Researcher: A phenylalanine sits on a helix of our target, a DUF3828 domain-containing protein, in a site rich in acidic residues.

The target sequence is: MRKLFPLLLLATALHQPLALADCTSSPKPVAEAFYNWYLESFSNEKDPITDDLPHLQQYVTEALIGRIKKQMSSPEGLEEDYFLKTQDYMDEWLTRIKVSEPQVQGTSARESVTLGNTPDTTQIVDLLLVKDKGCWKINEVLATTDQSE

The starting minibinder is: ERVVILMLTAPEGRRAVLTAVQEREAGRSTLKLSLRFPDDPDPEPRPIAEVERDDGRPFVKIRAKFLDDDTLRVDLFDADGDVEEFVVDLDQ

Predicted structure:
Amino acid sequence: MRKLFPLLLLATALHQPLALADCTSSPKPVAEAFYNWYLESFSNEKDPITDDLPHLQQYVTEALIGRIKKQMSSPEGLEEDYFLKTQDYMDEWLTRIKVSEPQVQGTSARESVTLGNTPDTTQIVDLLLVKDKGCWKINEVLATTDQSE
Amino acid sequence: ERVVILMLTAPEGRRAVLTAVQEREAGRSTLKLSLRFPDDPDPEPRPIAEVERDDGRPFVKIRAKFLDDDTLRVDLFDADGDVEEFVVDLDQ
């Protein structure tokens, strides 16, 4: 505990802004920045769609936001978090975010995000991104079949 | 230990957060649900239900929906399907 003083100063210096401004070159930094921010919000019990929509709009297309809001308003609602594709949250995910190399075709891209690194707690999602007004943005999130059961 | 967090919308757009913590010991599973409203002046979580199973089988999915301002419907599932359905009166 008494060694927290110098590490705390170092930690604040290392928490520089994520590559939010680098949305034009590659979908990988966008997905990395998004899931880091999203999980940090989630760990504080914040819902970005309702609590920080302008920030969400930097990473996610208006089309996807619209589809999510429509489903949230439906009688069935959402049975799980849209971006995590699960009801679970594991604290280890915040420090265990891995994004695959993207498969880019023109203004579309695909990549996967792995949360966690133990067999029992790992969550994997697949992303479809599009280049929207010069910026890569998430346009769809799909669950994979290999992580939950 | 598994934690479930559901972001819910109550009537008129009021935001709610349902948290479910599942504990499993000695052939029992206990699911403790709490609810908070982050926009309220006092947004502290309120315990709203505790459900136990003597067979040790975990709950694997939760469905929750506001029926009105003071009423929350909860459905609980294990790996075989829907095993518990109840309504919580939040006015108490």

How does the binder meet that phenylalanine?

Modeller: Through Ile5 and Met7 of its first strand, which lie against the target's Phe42. Binder Val3 pairs backbones with target Tyr89, and several basic side chains reach target carboxylates. All structures and outcomes here are computed, not measured. Each candidate is compared with the baseline, the best design up to that point.

Researcher: What does p.Lys61Pro do in the binder's fifth strand?

Modeller: Predicted affinity is about unchanged, so the baseline stays. Lysine's salt bridge to target Glu79 disappears and proline only grazes Gln87, suggesting that this charge pair is dispensable.

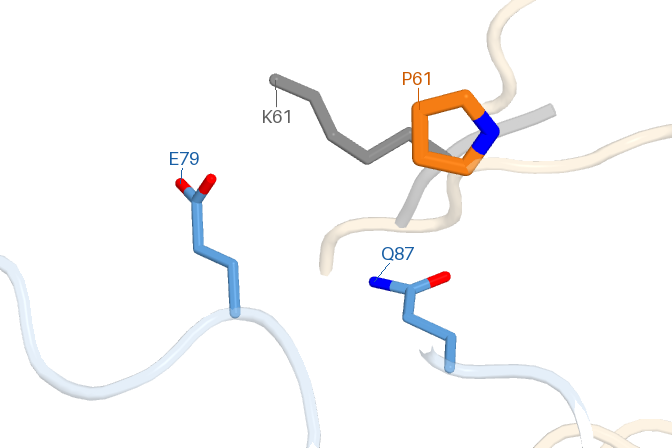
Binder mutation p.Lys61Pro near target Glu79 and Gln87, with the old side chain gray, the new one orange and target residues blue. Only one of the repeated predictions is pictured each time, with dashes for its possible hydrogen bonds; the description keeps to bonds found in a majority of the models.

Researcher: And p.Val17Ala in the second strand, with p.Arg63Leu in the fifth?

Modeller: That candidate has lower predicted affinity and is dropped. Val17 only brushes target Glu45, while Arg63 forms a salt bridge with Glu79. The new complex is too uncertain to read contacts from, so the cause is unresolved.

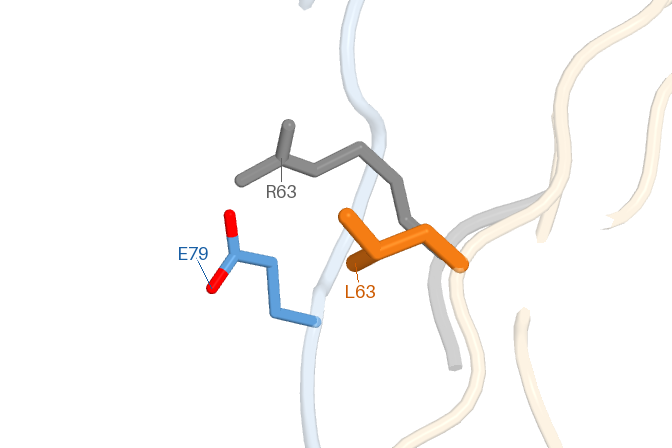
Binder mutation p.Arg63Leu beside target Glu79.

Researcher: What about p.Glu1Lys at the N-terminus, with p.Val17Thr?

Modeller: Predicted affinity is far higher, and both enter the baseline. Glu1 has no stable partner, whereas Lys1 forms a salt bridge with target Glu45, hydrogen-bonds to the Ser43 backbone and pairs backbones with Asp91. Thr17 makes no lasting contact, and the binder's Lys61 loses its bridge to Glu79. A positive charge facing an acidic patch is the likely explanation, though the mutations are not separated.

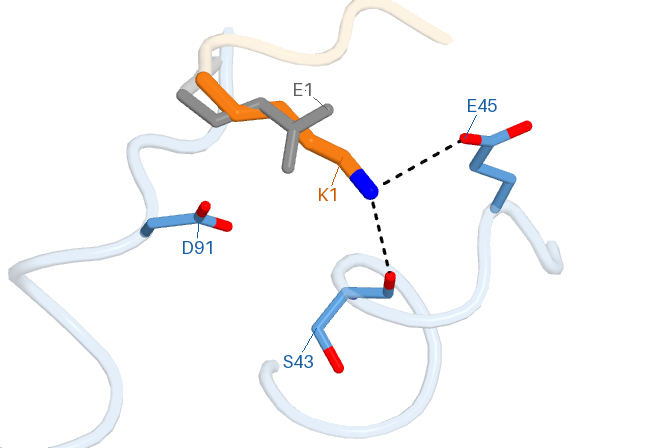
Binder mutation p.Glu1Lys with target Ser43, Glu45 and Asp91, the old binder laid onto the new pose.

Researcher: How do p.Val4Thr and p.Thr19Ile fare, in the first and second strands?

Modeller: They give higher predicted affinity and are carried forward. Val4 rests against target Gln87 and Asp88. Threonine keeps the branched shape and the Gln87 contact while adding a hydrogen bond to Asp88, plausibly a better match for polar neighbours. Position 19 just grazes Glu45 either way, but could still contribute.

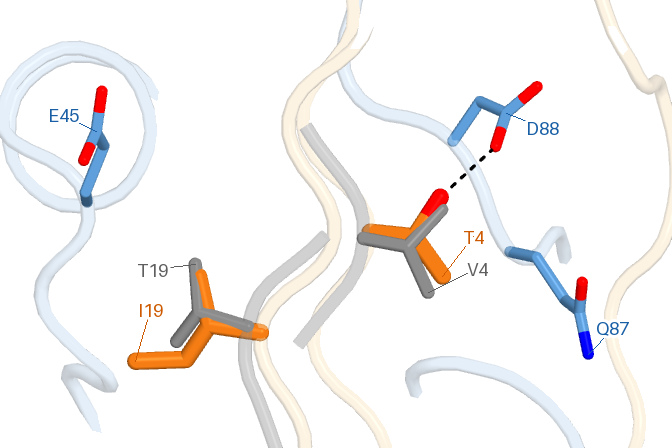
Binder mutations p.Val4Thr and p.Thr19Ile with target Glu45, Gln87 and Asp88.

Researcher: Further along the first strand, what about p.Met7Tyr?

Modeller: Predicted affinity is higher, making this the new baseline. Methionine by now leans on target Met72. Tyrosine keeps that contact, lies against Asp47 and Leu78, hydrogen-bonds to Asp47 and pairs backbones with Leu78. Binder Thr9 also meets Pro75. A ring with a polar group seems to suit this partly greasy, partly charged spot.

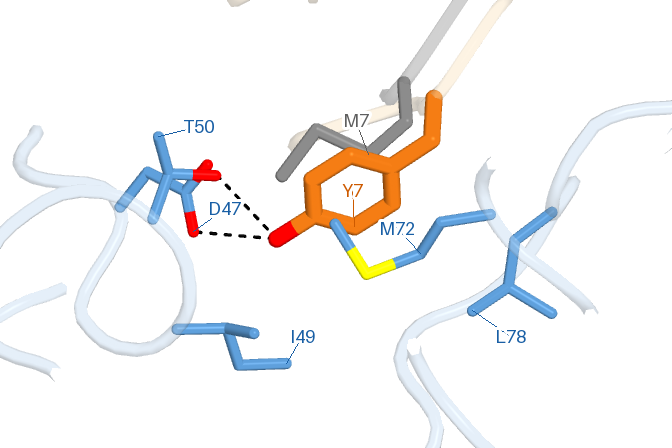
Binder mutation p.Met7Tyr among target Asp47, Ile49, Thr50, Met72 and Leu78.

Researcher: Suppose we combine p.Val21Tyr, in the second strand, with p.Arg63Asn.

Modeller: The result is far lower predicted affinity, and neither is kept. Tyr21 sits against target Glu45 as valine does, while Asn63 gives up the salt bridge and hardly reaches Glu79. The bulky ring might crowd the Glu45 region, but the contacts don't establish that.

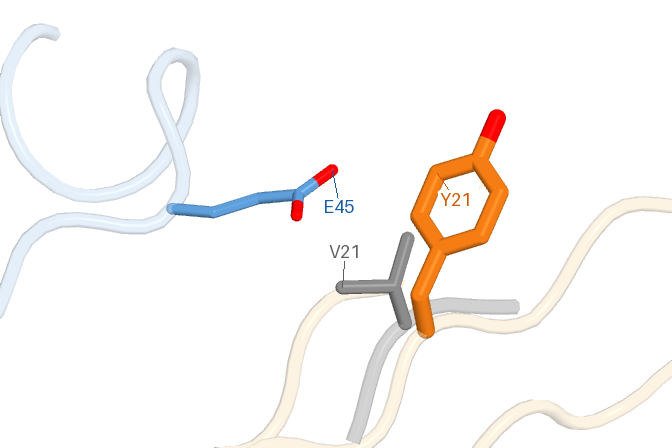
Binder mutation p.Val21Tyr beside target Glu45.

Researcher: What follows from p.Leu6Gly with p.Tyr7Pro?

Modeller: Far lower predicted affinity, so the baseline stands. Leu6 normally lies against target Glu79 and Gln87, next to Tyr7 and its partners, but this candidate cannot be placed reliably. Glycine is flexible and proline lacks a backbone NH, so together they may disrupt the strand as well as removing useful side chains.

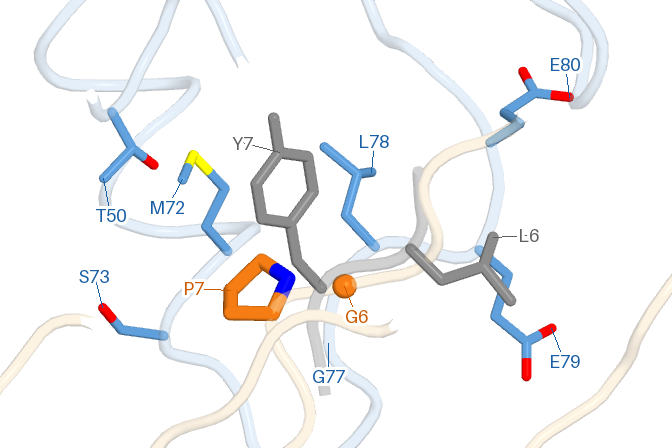
Binder mutations p.Leu6Gly and p.Tyr7Pro laid onto the earlier pose, with target Thr50, Met72, Ser73, Gly77, Leu78, Glu79 and Glu80.

Researcher: And p.Val3Ile in the first strand, with p.Arg15Thr in the second?

Modeller: Predicted affinity is lower, and the pair is set aside. Isoleucine retains valine's contacts with target Phe42 and Tyr89 but touches Ser43 instead of Glu45, and binder Lys1 loses its hydrogen bond to Ser43. Thr15 settles against Ser73, which arginine only skims. The extra methyl at position 3 may disturb Lys1, although either mutation could be responsible.

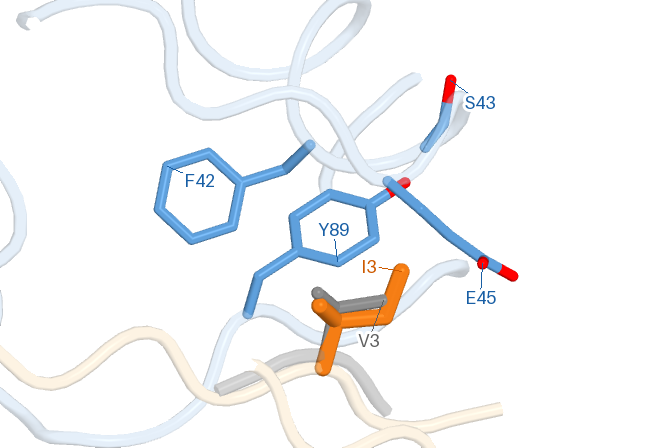
Binder mutation p.Val3Ile with target Phe42, Ser43, Glu45 and Tyr89.

Researcher: Does p.Ile62Tyr, in the fifth strand, change anything?

Modeller: Predicted affinity is much the same, and isoleucine stays. Both residues hydrogen-bond to target Gln87 through their backbone, which probably explains the tolerance.

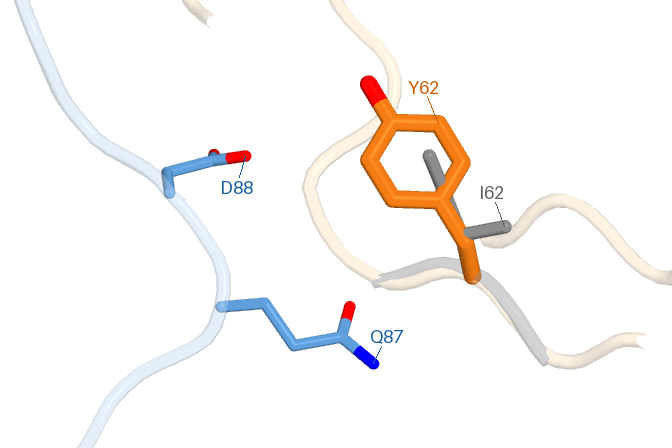
Binder mutation p.Ile62Tyr near target Gln87 and Asp88.

Researcher: What about p.Thr9Ser in the first strand, with p.Lys61Asp?

Modeller: They leave predicted affinity level and are not adopted. Serine still touches target Pro75 but lacks threonine's hydrogen bond to the Ser74 backbone. Position 61 only brushes Gln87 with either charge, so it appears peripheral.

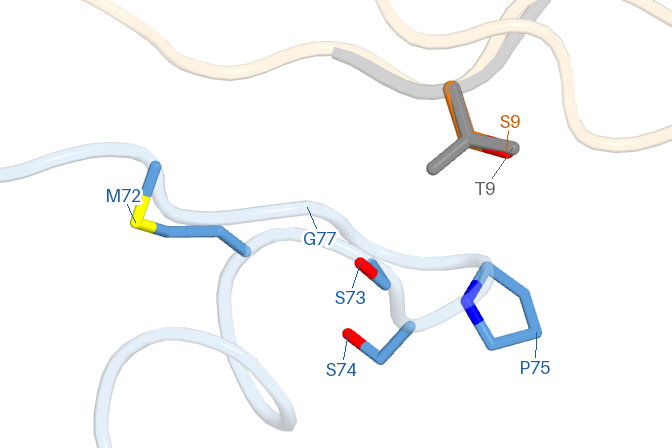
Binder mutation p.Thr9Ser with target Met72, Ser73, Ser74, Pro75 and Gly77.

Researcher: How does p.Tyr7His compare?

Modeller: About equal in predicted affinity, so tyrosine remains. Histidine keeps the hydrogen bond to target Asp47 and the packing against Asp47 and Met72. The Leu78 contacts go, as do binder Leu6's contacts with Glu79 and Gln87. A polar ring spanning Asp47 and Met72 may be what counts most.

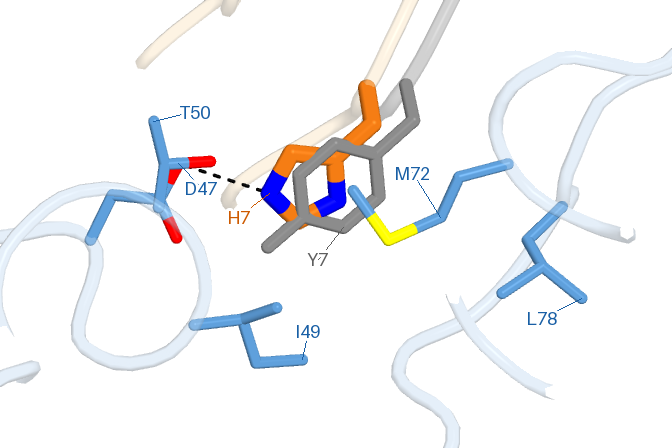
Binder mutation p.Tyr7His among target Asp47, Ile49, Thr50, Met72 and Leu78.

Researcher: And p.Arg63Gln by itself?

Modeller: Predicted affinity holds steady, as does the baseline. Glutamine loses the salt bridge and scarcely reaches target Glu79. Losing that bridge is therefore unlikely to explain the earlier leucine and asparagine candidates, whose accompanying mutations or particular side chains may matter more.

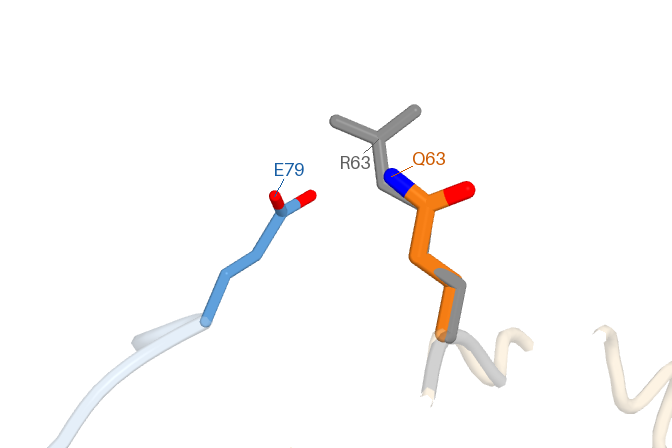
Binder mutation p.Arg63Gln beside target Glu79.

Researcher: What does p.Phe59Tyr do in its loop?

Modeller: It makes no real difference to predicted affinity and is not retained. Either ring has only glancing contact with target Asp88, and the added hydroxyl finds no target partner.

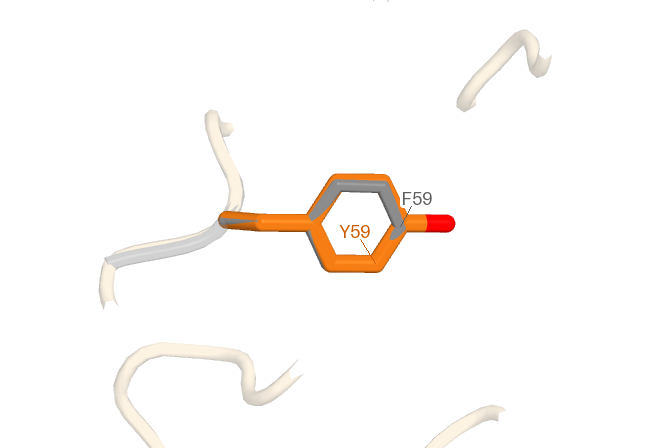
Close-up of binder mutation p.Phe59Tyr, with no target residue near enough to draw.

Researcher: In another loop, what about p.Pro38Gln?

Modeller: Predicted affinity is comparable, and proline stays. Both residues rest on target Thr50. Elsewhere, binder Thr17 gains a hydrogen bond to Asp47, while Tyr7 loses Leu78 and Val3 loses Glu45, shifts that may offset one another.

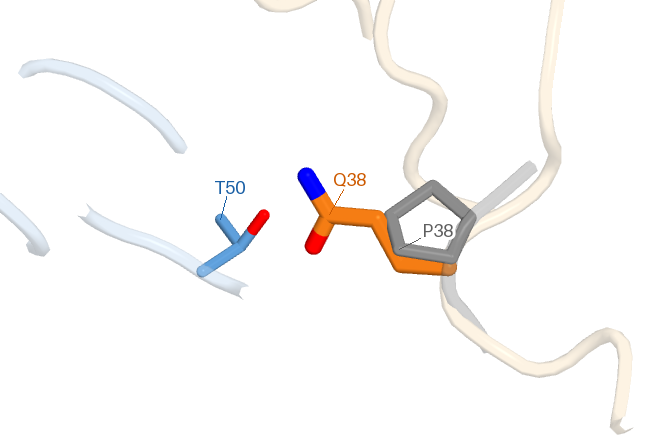
Binder mutation p.Pro38Gln beside target Thr50.

Researcher: How about p.Leu6Ala with p.Tyr7Gln?

Modeller: Here predicted affinity is lower, so both are dropped. Alanine loses target Glu79 and Gln87 and merely grazes Leu78. Glutamine still hydrogen-bonds to Asp47 and touches Met72, but no longer lies against Asp47 or Leu78. Since the histidine candidate tolerates similar losses, the missing ring is a suspect, though the shortened residue 6 could also matter.

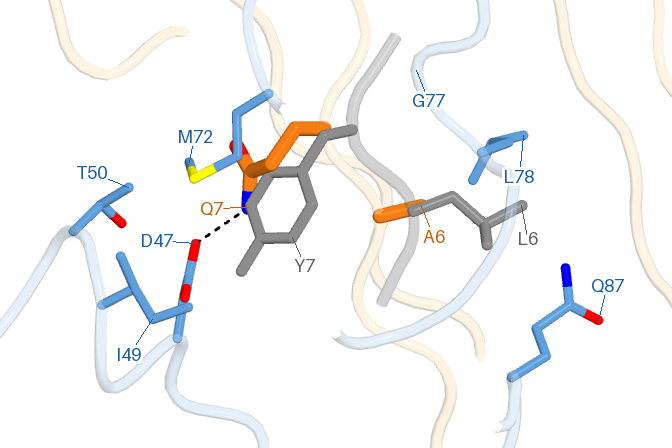
Binder mutations p.Leu6Ala and p.Tyr7Gln with target Asp47, Ile49, Thr50, Met72, Gly77, Leu78 and Gln87.

Researcher: What happens with p.Val3Ala?

Modeller: Predicted affinity is far lower, and valine is kept. Alanine preserves the backbone pairing and contact with target Tyr89 but cannot reach Phe42 or Glu45. Binder Thr9 also leaves Pro75. With only one mutation involved, this points to valine's methyl groups, probably through their cover of Phe42.

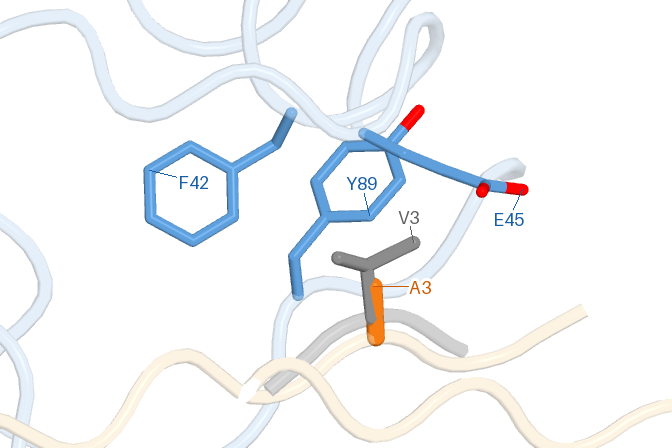
Binder mutation p.Val3Ala with target Phe42, Glu45 and Tyr89.

Researcher: And p.Lys1Ala together with p.Val3Thr?

Modeller: This candidate is far lower in predicted affinity and is discarded. Ala1 keeps its backbone bonds to target Asp91 but loses Glu45 and Ser43. Thr3, valine-shaped but polar, holds Tyr89 yet loses Phe42 and Glu45. The blame cannot be divided, but backbone pairing alone seems insufficient.

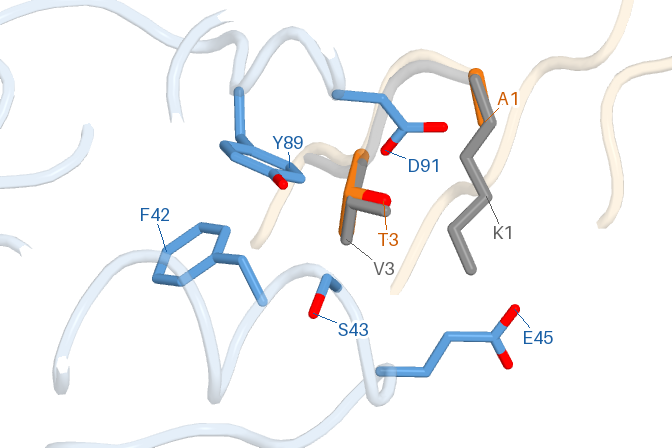
Binder mutations p.Lys1Ala and p.Val3Thr with target Phe42, Ser43, Glu45, Tyr89 and Asp91.

Researcher: What about p.Ile19Asn with p.Arg36Leu, in the second and third strands?

Modeller: Lower predicted affinity leaves the baseline in place. Arg36, paired with target Glu45 at the start, bridges to Asp51 in the baseline, and leucine has no stable partner. Asn19 loses its faint Glu45 contact, and binder Val3 also leaves Glu45. The lost charge pair may matter, as may asparagine's poorer fit in a strand.

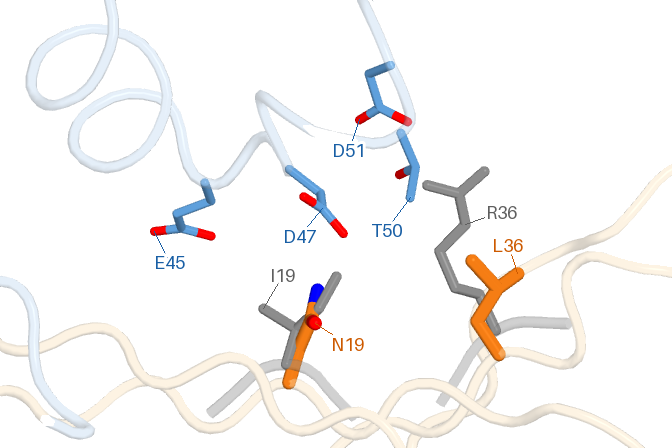
Binder mutations p.Ile19Asn and p.Arg36Leu with target Glu45, Asp47, Thr50 and Asp51.

Researcher: Which design is best overall?

Modeller: The one carrying p.Glu1Lys, p.Val4Thr, p.Met7Tyr, p.Val17Thr and p.Thr19Ile. Its predicted affinity is far higher than the starting design's, and its interface is modelled with confidence.

Its sequence is: KRVTILYLTAPEGRRATLIAVQEREAGRSTLKLSLRFPDDPDPEPRPIAEVERDDGRPFVKIRAKFLDDDTLRVDLFDADGDVEEFVVDLDQ

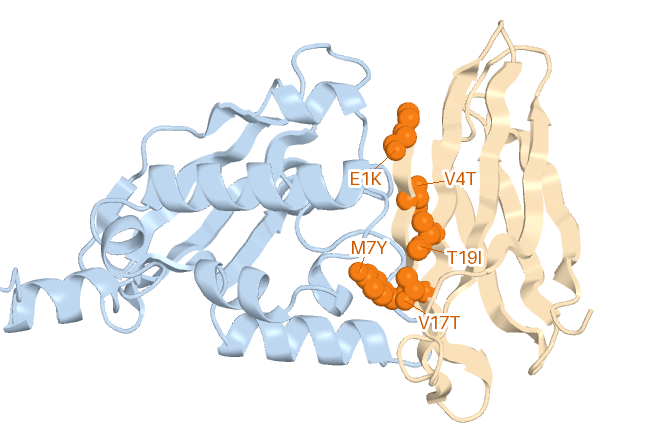
The whole final complex, with the target pale blue, the binder pale orange and side chains that differ from the start as orange spheres.

Researcher: So what does this target want from a binder?

Modeller: The predictions favor an intact first strand, paired with the backbones of target Tyr89 and Asp91. Binder position 3 wants a compact, branched hydrophobe against Phe42, alongside Ile5, and position 7 wants a polar ring between Asp47 and Met72. Paired mutations give less direct support for lysine at position 1 facing Glu45, threonine at 4 bonding to Asp88, and arginine at 36 facing Asp51.

They argue against shrinking Val3 and, less cleanly, against making it polar or larger, putting glycine or proline at positions 6 and 7, or placing a bulky ring at 21. Salt bridges to Glu79 appear optional, and binder positions 38, 59, 61 and 62 tolerate the substitutions tried.